# Mutating a nanobody against a CggR domain protein

The target was an archaeal CggR N-terminal DNA binding domain-containing protein.

Target sequence: MTENRDPVGSLSEDVELLERHISILKTVRENQPVGLIRLSEMTGIPKHRVRYSLKLLEQQGIIHATPDGATVTDRYDGFMNEISRYIDDLAGKIEELRKLL

Starting nanobody, numbered sequentially rather than by an antibody scheme: QVQLVESGGGVVQTGDSLMLSCTVSGHTSRIKNLGWFRQTPRKQREFVAAINWEGDVTIYGNSVKGRFTVSRDNAKNMVYLRMNSLKPEDTAVYFCAVILLLTHPLTRPESYNYWGQGTQVTVSS

Computed backbone of the complex, before any changes:
């Protein structure tokens, strides 16, 4: 959990990070096996950020690292469905926040 | 909600250099990547070059690598394409474009949400 107390910036940063993870994950799904350098070139995401996302996705069992590059696991579809439901829930909560304004 | 205006096109000789500019205005806070494409009358748009928002990832099409340089001026919301060692084959209408949400690789036109009207570059022998 970050120590950033900016009430506007923290949520935006988390959404951008999630967007990056999703973009990388979908690019792997469509181009697997695919390595770090090619992912960076295909997405325009700097290599260090691609590496960070791949590490987190591998820790979650969604990505498998091989000598030939990253591949998705059979957990991919389930994970994408989980993200979709999470995003739907967040969208609802955000709409309720608008009522306070 | 993003507007793009290209400038700097014209007629030049083989071997010359030319710099194109793309002025980006409107709601620019969500821009992820900025790209250049070119098109001749009977062909689909060809990827030329792209640069990410931070300016630290650049990508070039094979036909222009080593001759063209893409760069950004964040202070002015401008993207530049410096074209060196121009050849007749570089004659085309050049378009700048931006990505807000990456749905395809950045070399594909389908990834780009907003496009300029284009500027003509003509390279005479």
């Amino acid at each position: 959990m970050t120590e950033n107390r900016d009430p506007v910036g923290s949520l935006s940063e988390d959404v951008e990070l999630l967007e990056r993870h999703i973009s990388i994950l979908k690019t792997v799904r469509e181009n697997q096996p695919v390595g770090l350098i090619r992912l960076s070139e295909m997405t325009g995401i700097p290599k260090h950020r691609v590496r960070y996302s791949l590490k987190l996705l591998e820790q979650q069992g969604i990505i498998h690292a091989t000598p030939d590059g990253a591949t998705v696991t059979d957990r991919y579809d389930g994970f994408m469905n989980e993200i979709s439901r999470y995003i739907d829930d967040l969208a609802g909560k955000i709409e309720e926040l608008r009522k306070l304004l | 909600q993003v507007q793009l205006v290209e400038s700097g096109g014209g007629v030049v000789q083989t071997g010359d250099s030319l710099m194109l500019s793309c002025t980006v205005s409107g709601h620019t806070s969500r821009i992820k990547n900025l790209g250049w494409f070119r098109q001749t009358p009977r062909k689909q748009r060809e990827f030329v070059a792209a640069i990410n928002w931070e300016g630290d990832v650049t990508i070039y099409g094979n036909s222009v690598k080593g001759r063209f340089t893409v760069s950004r001026d964040n202070a002015k919301n401008m993207v530049y394409l410096r074209m060196n060692s121009l050849k007749p084959e570089d004659t085309a209408v050049y378009f700048c474009a931006v990505i807000l949400l990456l749905t395809h690789p950045l070399t594909r036109p389908e990834s780009y949400n907003y496009w300029g009207q284009g500027t003509q570059v003509t390279v005479s022998s």

All structures here were computed, so every effect on binding is a prediction and not a measurement.

Mutant 1. The nanobody's CDR3 received p.Leu101Phe and p.Leu106Pro. Leu101 had rested against target Glu19, while Leu106 had packed against target Met42 and shared a backbone hydrogen bond with it. In silico, the mutant greatly underperformed the starting design, the initial reference. No reliable pose emerged. Proline may have distorted the bonded backbone, although the bulkier phenylalanine could also have contributed.

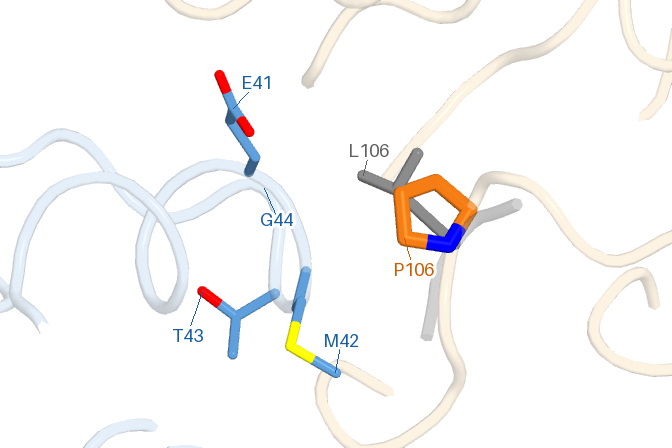
The p.Leu106Pro site, with the old side chain gray, the new one orange and target Glu41 to Gly44 blue. Here and below, any dashes link polar atoms that lie close in one sampled model; only those that persist from model to model count as bonds in the text.

Mutant 2. Alone, p.Leu106Tyr replaced the same leucine beside target Met42. It underperformed severely in silico and could not be placed with confidence. Tyrosine can still form backbone hydrogen bonds, so its large ring was probably the difficulty.

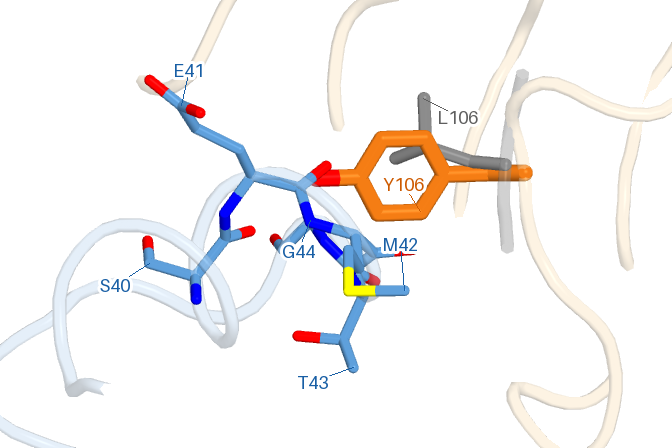
Mutation p.Leu106Tyr overlaid on the reference pose, beside target Ser40 to Gly44.

Mutant 3. Mutations p.Thr103Arg and p.His104Val changed two CDR3 residues that lacked stable target contacts. This mutant outperformed the reference in silico and replaced it. Val104 packed against target Thr43, while Arg103 found no lasting partner. Nearby, the Leu102 backbone gained a hydrogen bond to target Ser23, and Leu106 reached target Gly44. The loop seemed better seated, though neither mutation could be credited alone.

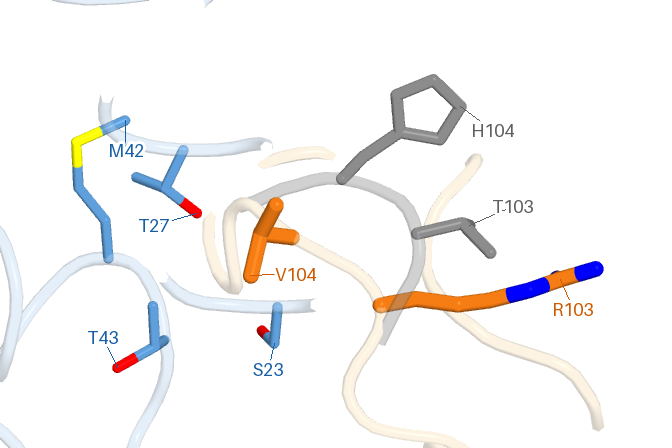
Mutations p.His104Val and p.Thr103Arg with target Ser23, Thr27, Met42 and Thr43.

Mutant 4. The reversion p.Arg103Thr came with p.Asn113Asp, both at CDR3 positions without a steady target partner. The pair underperformed in silico. Neither new residue engaged the target, so contacts did not explain the loss.

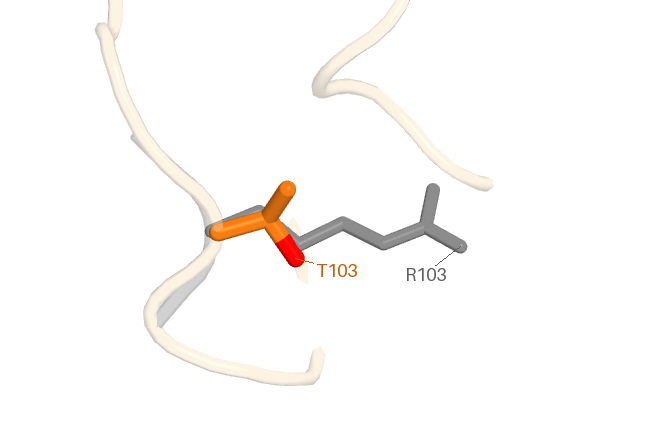
The p.Arg103Thr site, with no target residue near enough to draw.

Mutant 5. In CDR2, p.Asp56Ser altered a residue lying against target Pro46, and in CDR3, p.Pro105Phe altered one lying against target Met42. Together they underperformed by a wide margin in silico. No convincing complex formed, perhaps because the compact proline ring had both fitted the methionine and shaped the loop.

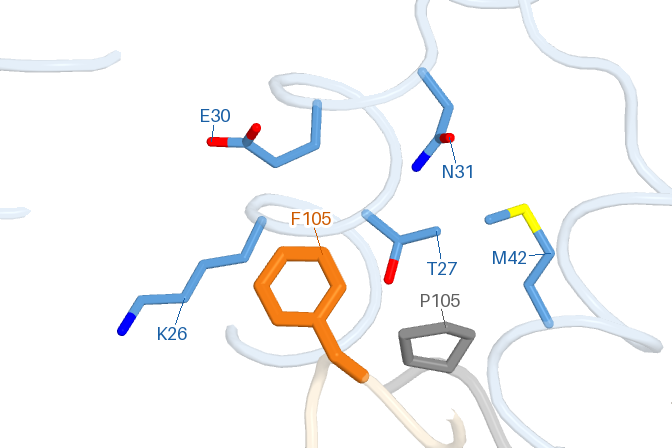
Mutation p.Pro105Phe with target Lys26, Thr27, Glu30, Asn31 and Met42.

Mutant 6. Here p.Leu102Met accompanied p.Pro105Gly. Leu102 had nestled among target Glu19, Arg20, Ser23 and Ile45, its backbone hydrogen-bonding to Glu19 and Ser23. Pro105 had touched target Met42. The mutant heavily underperformed in silico, and its placement was uncertain. Both replacements added flexibility, which may have loosened the fit of CDR3.

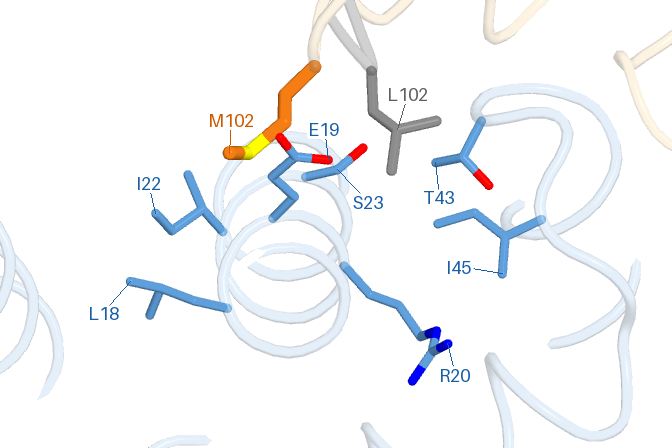
Mutation p.Leu102Met amid target residues including Glu19, Arg20, Ser23 and Ile45.

Mutant 7. Mutation p.Val57Asn changed a CDR2 contact with target loop residues Gly44 and Pro46, while p.Pro105Arg changed the contact with target Met42. In silico, this combination underperformed badly. It gave no dependable pose, plausibly because polar side chains suited these largely nonpolar contacts poorly.

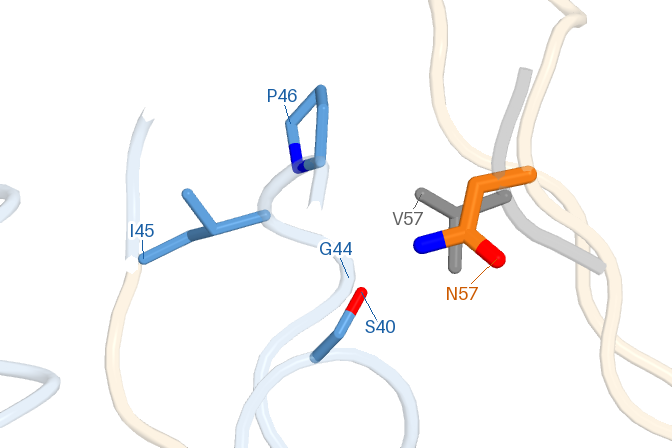
Mutation p.Val57Asn overlaid on the reference pose, near target Ser40, Gly44, Ile45 and Pro46.

Mutant 8. Mutations p.Lys32Asp and p.Leu101Lys both lay near target Glu19, which had formed a salt bridge with Lys32 of CDR1 and only grazed Leu101. The mutant strongly underperformed in silico. No trustworthy arrangement was found. Aspartate would be expected to repel the glutamate, and the new lysine apparently could not compensate.

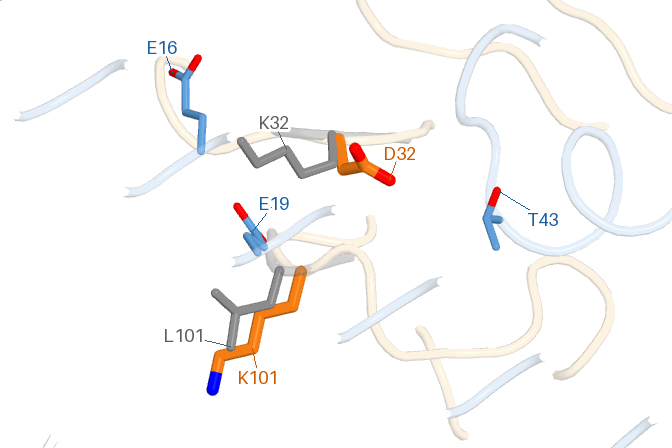
Mutations p.Lys32Asp and p.Leu101Lys overlaid on the reference pose, with target Glu16, Glu19 and Thr43.

Mutant 9. Next, p.Leu102Val joined p.Leu106Tyr. Leu102 had occupied its site around target Glu19 and Ser23, and Leu106 had lain against target Thr43 and Gly44 while bonding to the Met42 backbone. The pair greatly underperformed in silico, with no clear pose. Tyrosine alone had already been damaging, so the valine's effect remained unknown.

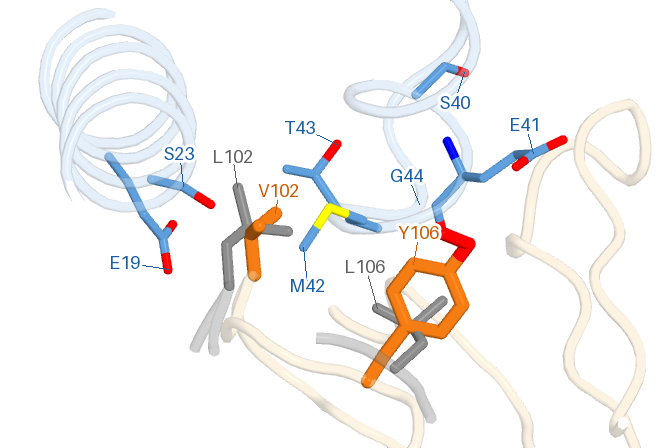
Mutations p.Leu102Val and p.Leu106Tyr with target Glu19, Ser23 and Ser40 to Gly44.

Mutant 10. This mutant combined p.Asn33Lys in CDR1 with p.Asn52Ser in CDR2. Asn33 had brushed target Thr43 and Gly44, and Asn52 had hydrogen-bonded to that glycine's backbone. It underperformed sharply in silico, leaving the binding mode unresolved. Serine may have been too short for the bond, or lysine too long for the space.

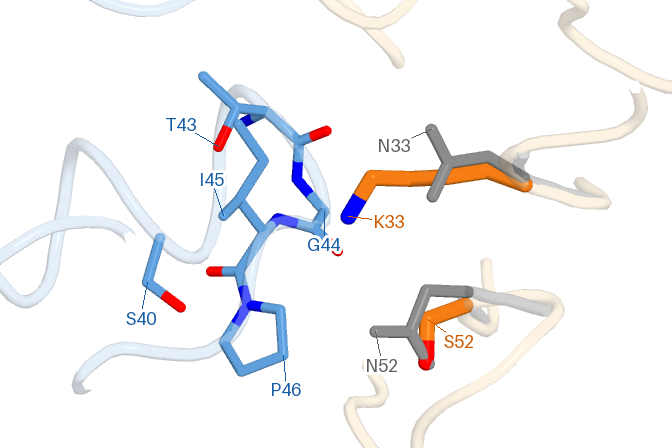
Mutations p.Asn52Ser and p.Asn33Lys overlaid on the reference pose, near target Ser40 and Thr43 to Pro46.

Mutant 11. Mutation p.Ile59Val trimmed a CDR2 side chain resting on target Glu41, and p.Asn113Asp changed a residue without stable contacts. Outperforming in silico, this mutant became the reference. Val59 still met target Glu41 and Asp113 remained unengaged, so these contacts offered no clear explanation. Asp113 had now appeared in both a gain and a loss, showing how hard paired mutations are to disentangle.

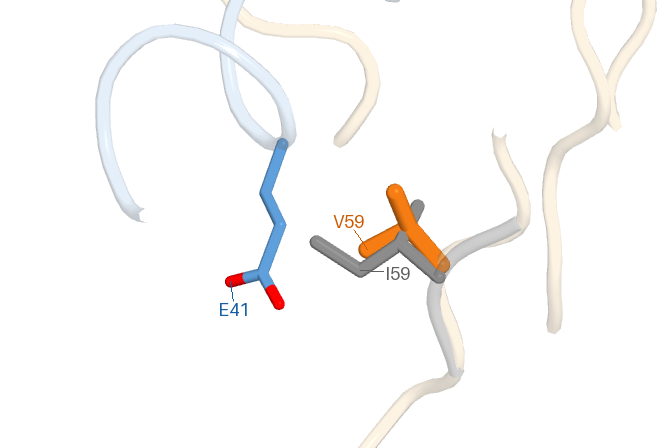
Mutation p.Ile59Val beside target Glu41.

Mutant 12. In CDR2, p.Glu54Tyr replaced a residue in marginal contact with target Arg49. Alongside it, p.Leu106Asn replaced the leucine engaging target Met42 to Gly44. The result underperformed severely in silico and had no credible pose. Losing leucine's nonpolar packing was one possible cause, and the added aromatic bulk another.

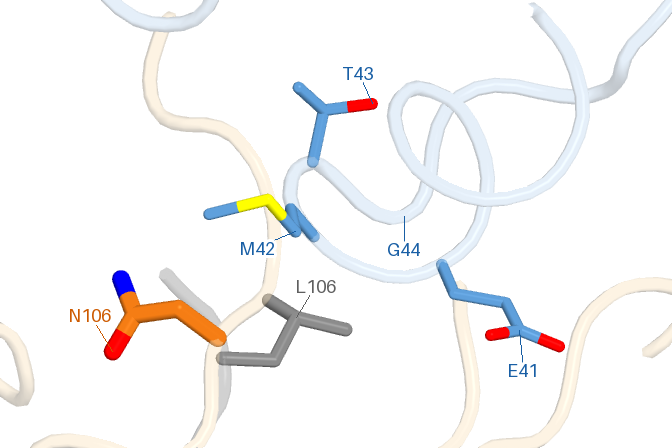
Mutation p.Leu106Asn overlaid on the reference pose, beside target Glu41 to Gly44.

Mutant 13. The single mutation p.Ser111Asn altered a CDR3 residue with no persistent target contact. It roughly matched the reference in silico and was not kept. Asn111 likewise found no partner. The bond from Asn33 to the target Thr43 backbone disappeared, as did Leu106's packing against target Gly44, apparently at little cost.

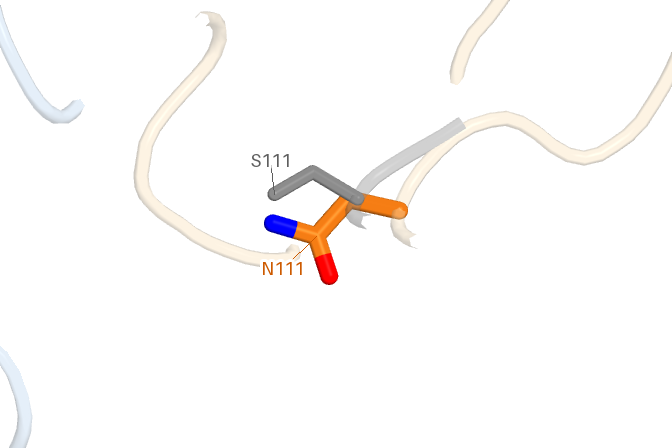
The p.Ser111Asn site, with no target residue within drawing range.

Mutant 14. Mutations p.Asn33Gly and p.Leu101Tyr came together. Asn33 had hydrogen-bonded to the target Thr43 backbone, and Leu101 had skimmed target Glu19. In silico, the mutant underperformed by far, and its position was poorly defined. Since mutant 13 had tolerated losing that bond, glycine's flexibility or tyrosine's bulk seemed likelier causes.

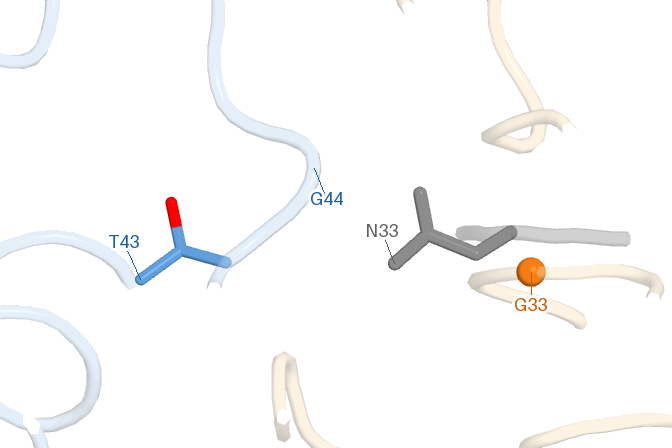
Mutation p.Asn33Gly beside target Thr43 and Gly44.

Mutant 15. With p.Leu102Ile and p.Leu106Ile, two leucines became their isomer. Leu102 had contacted target Glu19, Arg20, Ser23 and Ile45, and Leu106 target Met42 to Gly44. The mutant underperformed in silico. Ile102 touched only target Glu19 and Ser23 and lost its backbone hydrogen bonds. Ile106 kept its backbone bond and packed against target Met42 and Thr43, while Asn33 lost its bond to target Thr43. Branching closer to the backbone probably disturbed the fit despite the similar hydrophobicity.

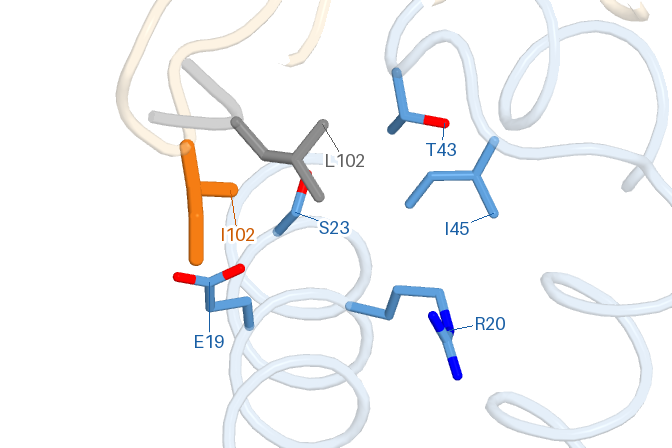
Mutation p.Leu102Ile among target Glu19, Arg20, Ser23, Thr43 and Ile45.

Mutant 16. Mutation p.Val104Gln put a longer, polar side chain where valine had met target Thr43. It outperformed the reference in silico and was carried forward. Gln104 retained that contact, packed against target Thr27 and hydrogen-bonded to target Glu30. Reaching these polar neighbors likely accounted for the predicted gain.

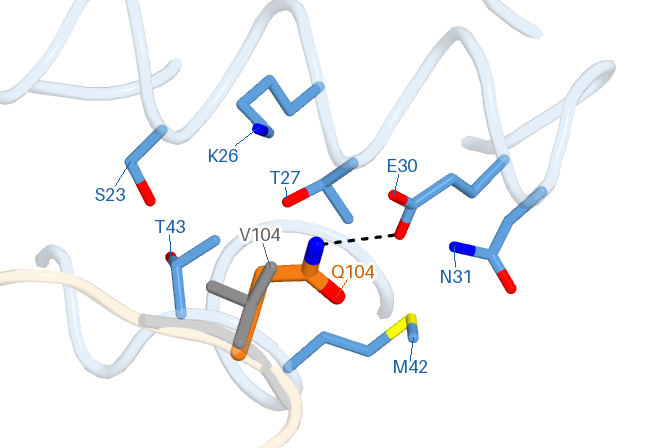
Mutation p.Val104Gln with target residues including Thr27, Glu30 and Thr43.

Mutant 17. Mutation p.Gln104Ser shortened the residue contacting target Thr27, Glu30 and Thr43, while p.Ser111Asn changed one without a steady partner. In silico, the pair outperformed the reference and took its place. Ser104 gave up target Glu30 but hydrogen-bonded to target Thr27 and packed against target Met42 and Thr43. Asn111 made no stable contact and had been neutral alone in an earlier background, suggesting that serine's compact polar fit mattered more.

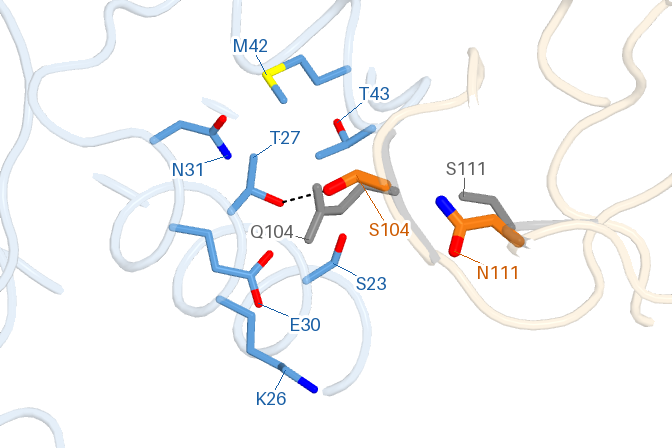
Mutations p.Gln104Ser and p.Ser111Asn with target residues including Thr27, Glu30, Met42 and Thr43.

Mutant 18. Mutations p.Asn33Gly and p.Leu106Gly removed two side chains. Asn33 had bonded to the target Thr43 backbone, and Leu106 had packed against that threonine while bonding to the target Met42 backbone. The mutant underperformed drastically in silico. No reliable complex remained, possibly reflecting lost packing and more mobile loops.

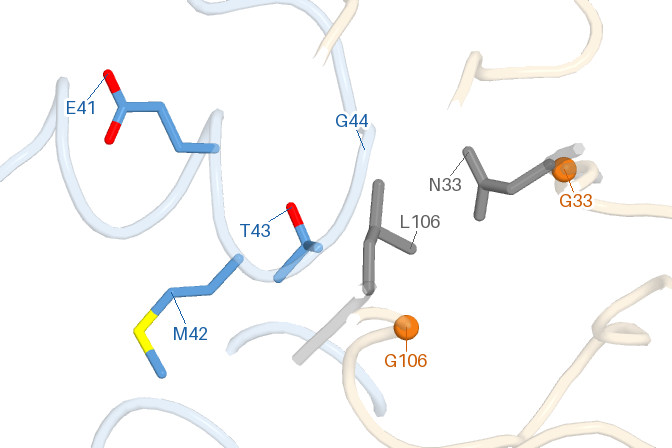
Mutations p.Leu106Gly and p.Asn33Gly beside target Glu41 to Gly44.

Mutant 17 was the best design overall, greatly outperforming the start in silico with a confidently modeled interface. It carried p.Ile59Val, p.Thr103Arg, p.His104Ser, p.Ser111Asn and p.Asn113Asp.

Final sequence: QVQLVESGGGVVQTGDSLMLSCTVSGHTSRIKNLGWFRQTPRKQREFVAAINWEGDVTVYGNSVKGRFTVSRDNAKNMVYLRMNSLKPEDTAVYFCAVILLLRSPLTRPENYDYWGQGTQVTVSS

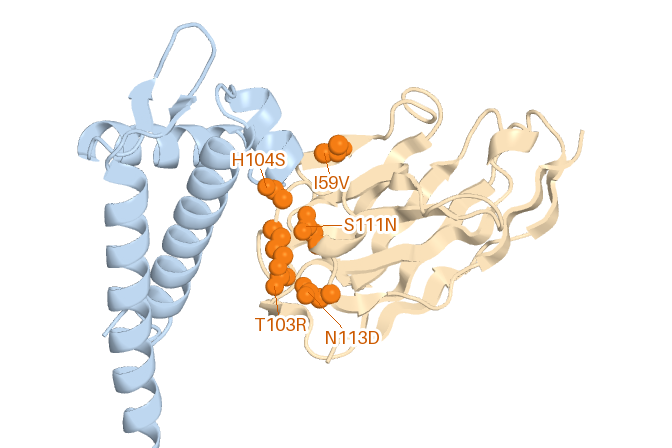
The final complex, with the target pale blue, the nanobody pale orange and side chains differing from the start as orange spheres.

The predictions favored a CDR3 fitted closely against the target's helices. Leu102 sat among target Glu19, Arg20, Ser23 and Ile45, Pro105 lay on target Met42, and Leu106 packed against target Thr43, with both leucines also making backbone hydrogen bonds. Position 104 had room for improvement and did best with a small polar side chain bonding to target Thr27. Around this core, the favored design kept a positive Lys32 opposite target Glu19 and the amides of Asn33 and Asn52 on the target backbone at Thr43 and Gly44. Asp56 and Val57 covered target Pro46, and Val59 met target Glu41.

The predictions disfavored tyrosine at nanobody position 106. They also disfavored mutants that replaced Leu102, Pro105 or Leu106, reversed the charge at 32, or changed the asparagines at 33 and 52, although that evidence came from paired mutations and did not isolate each position.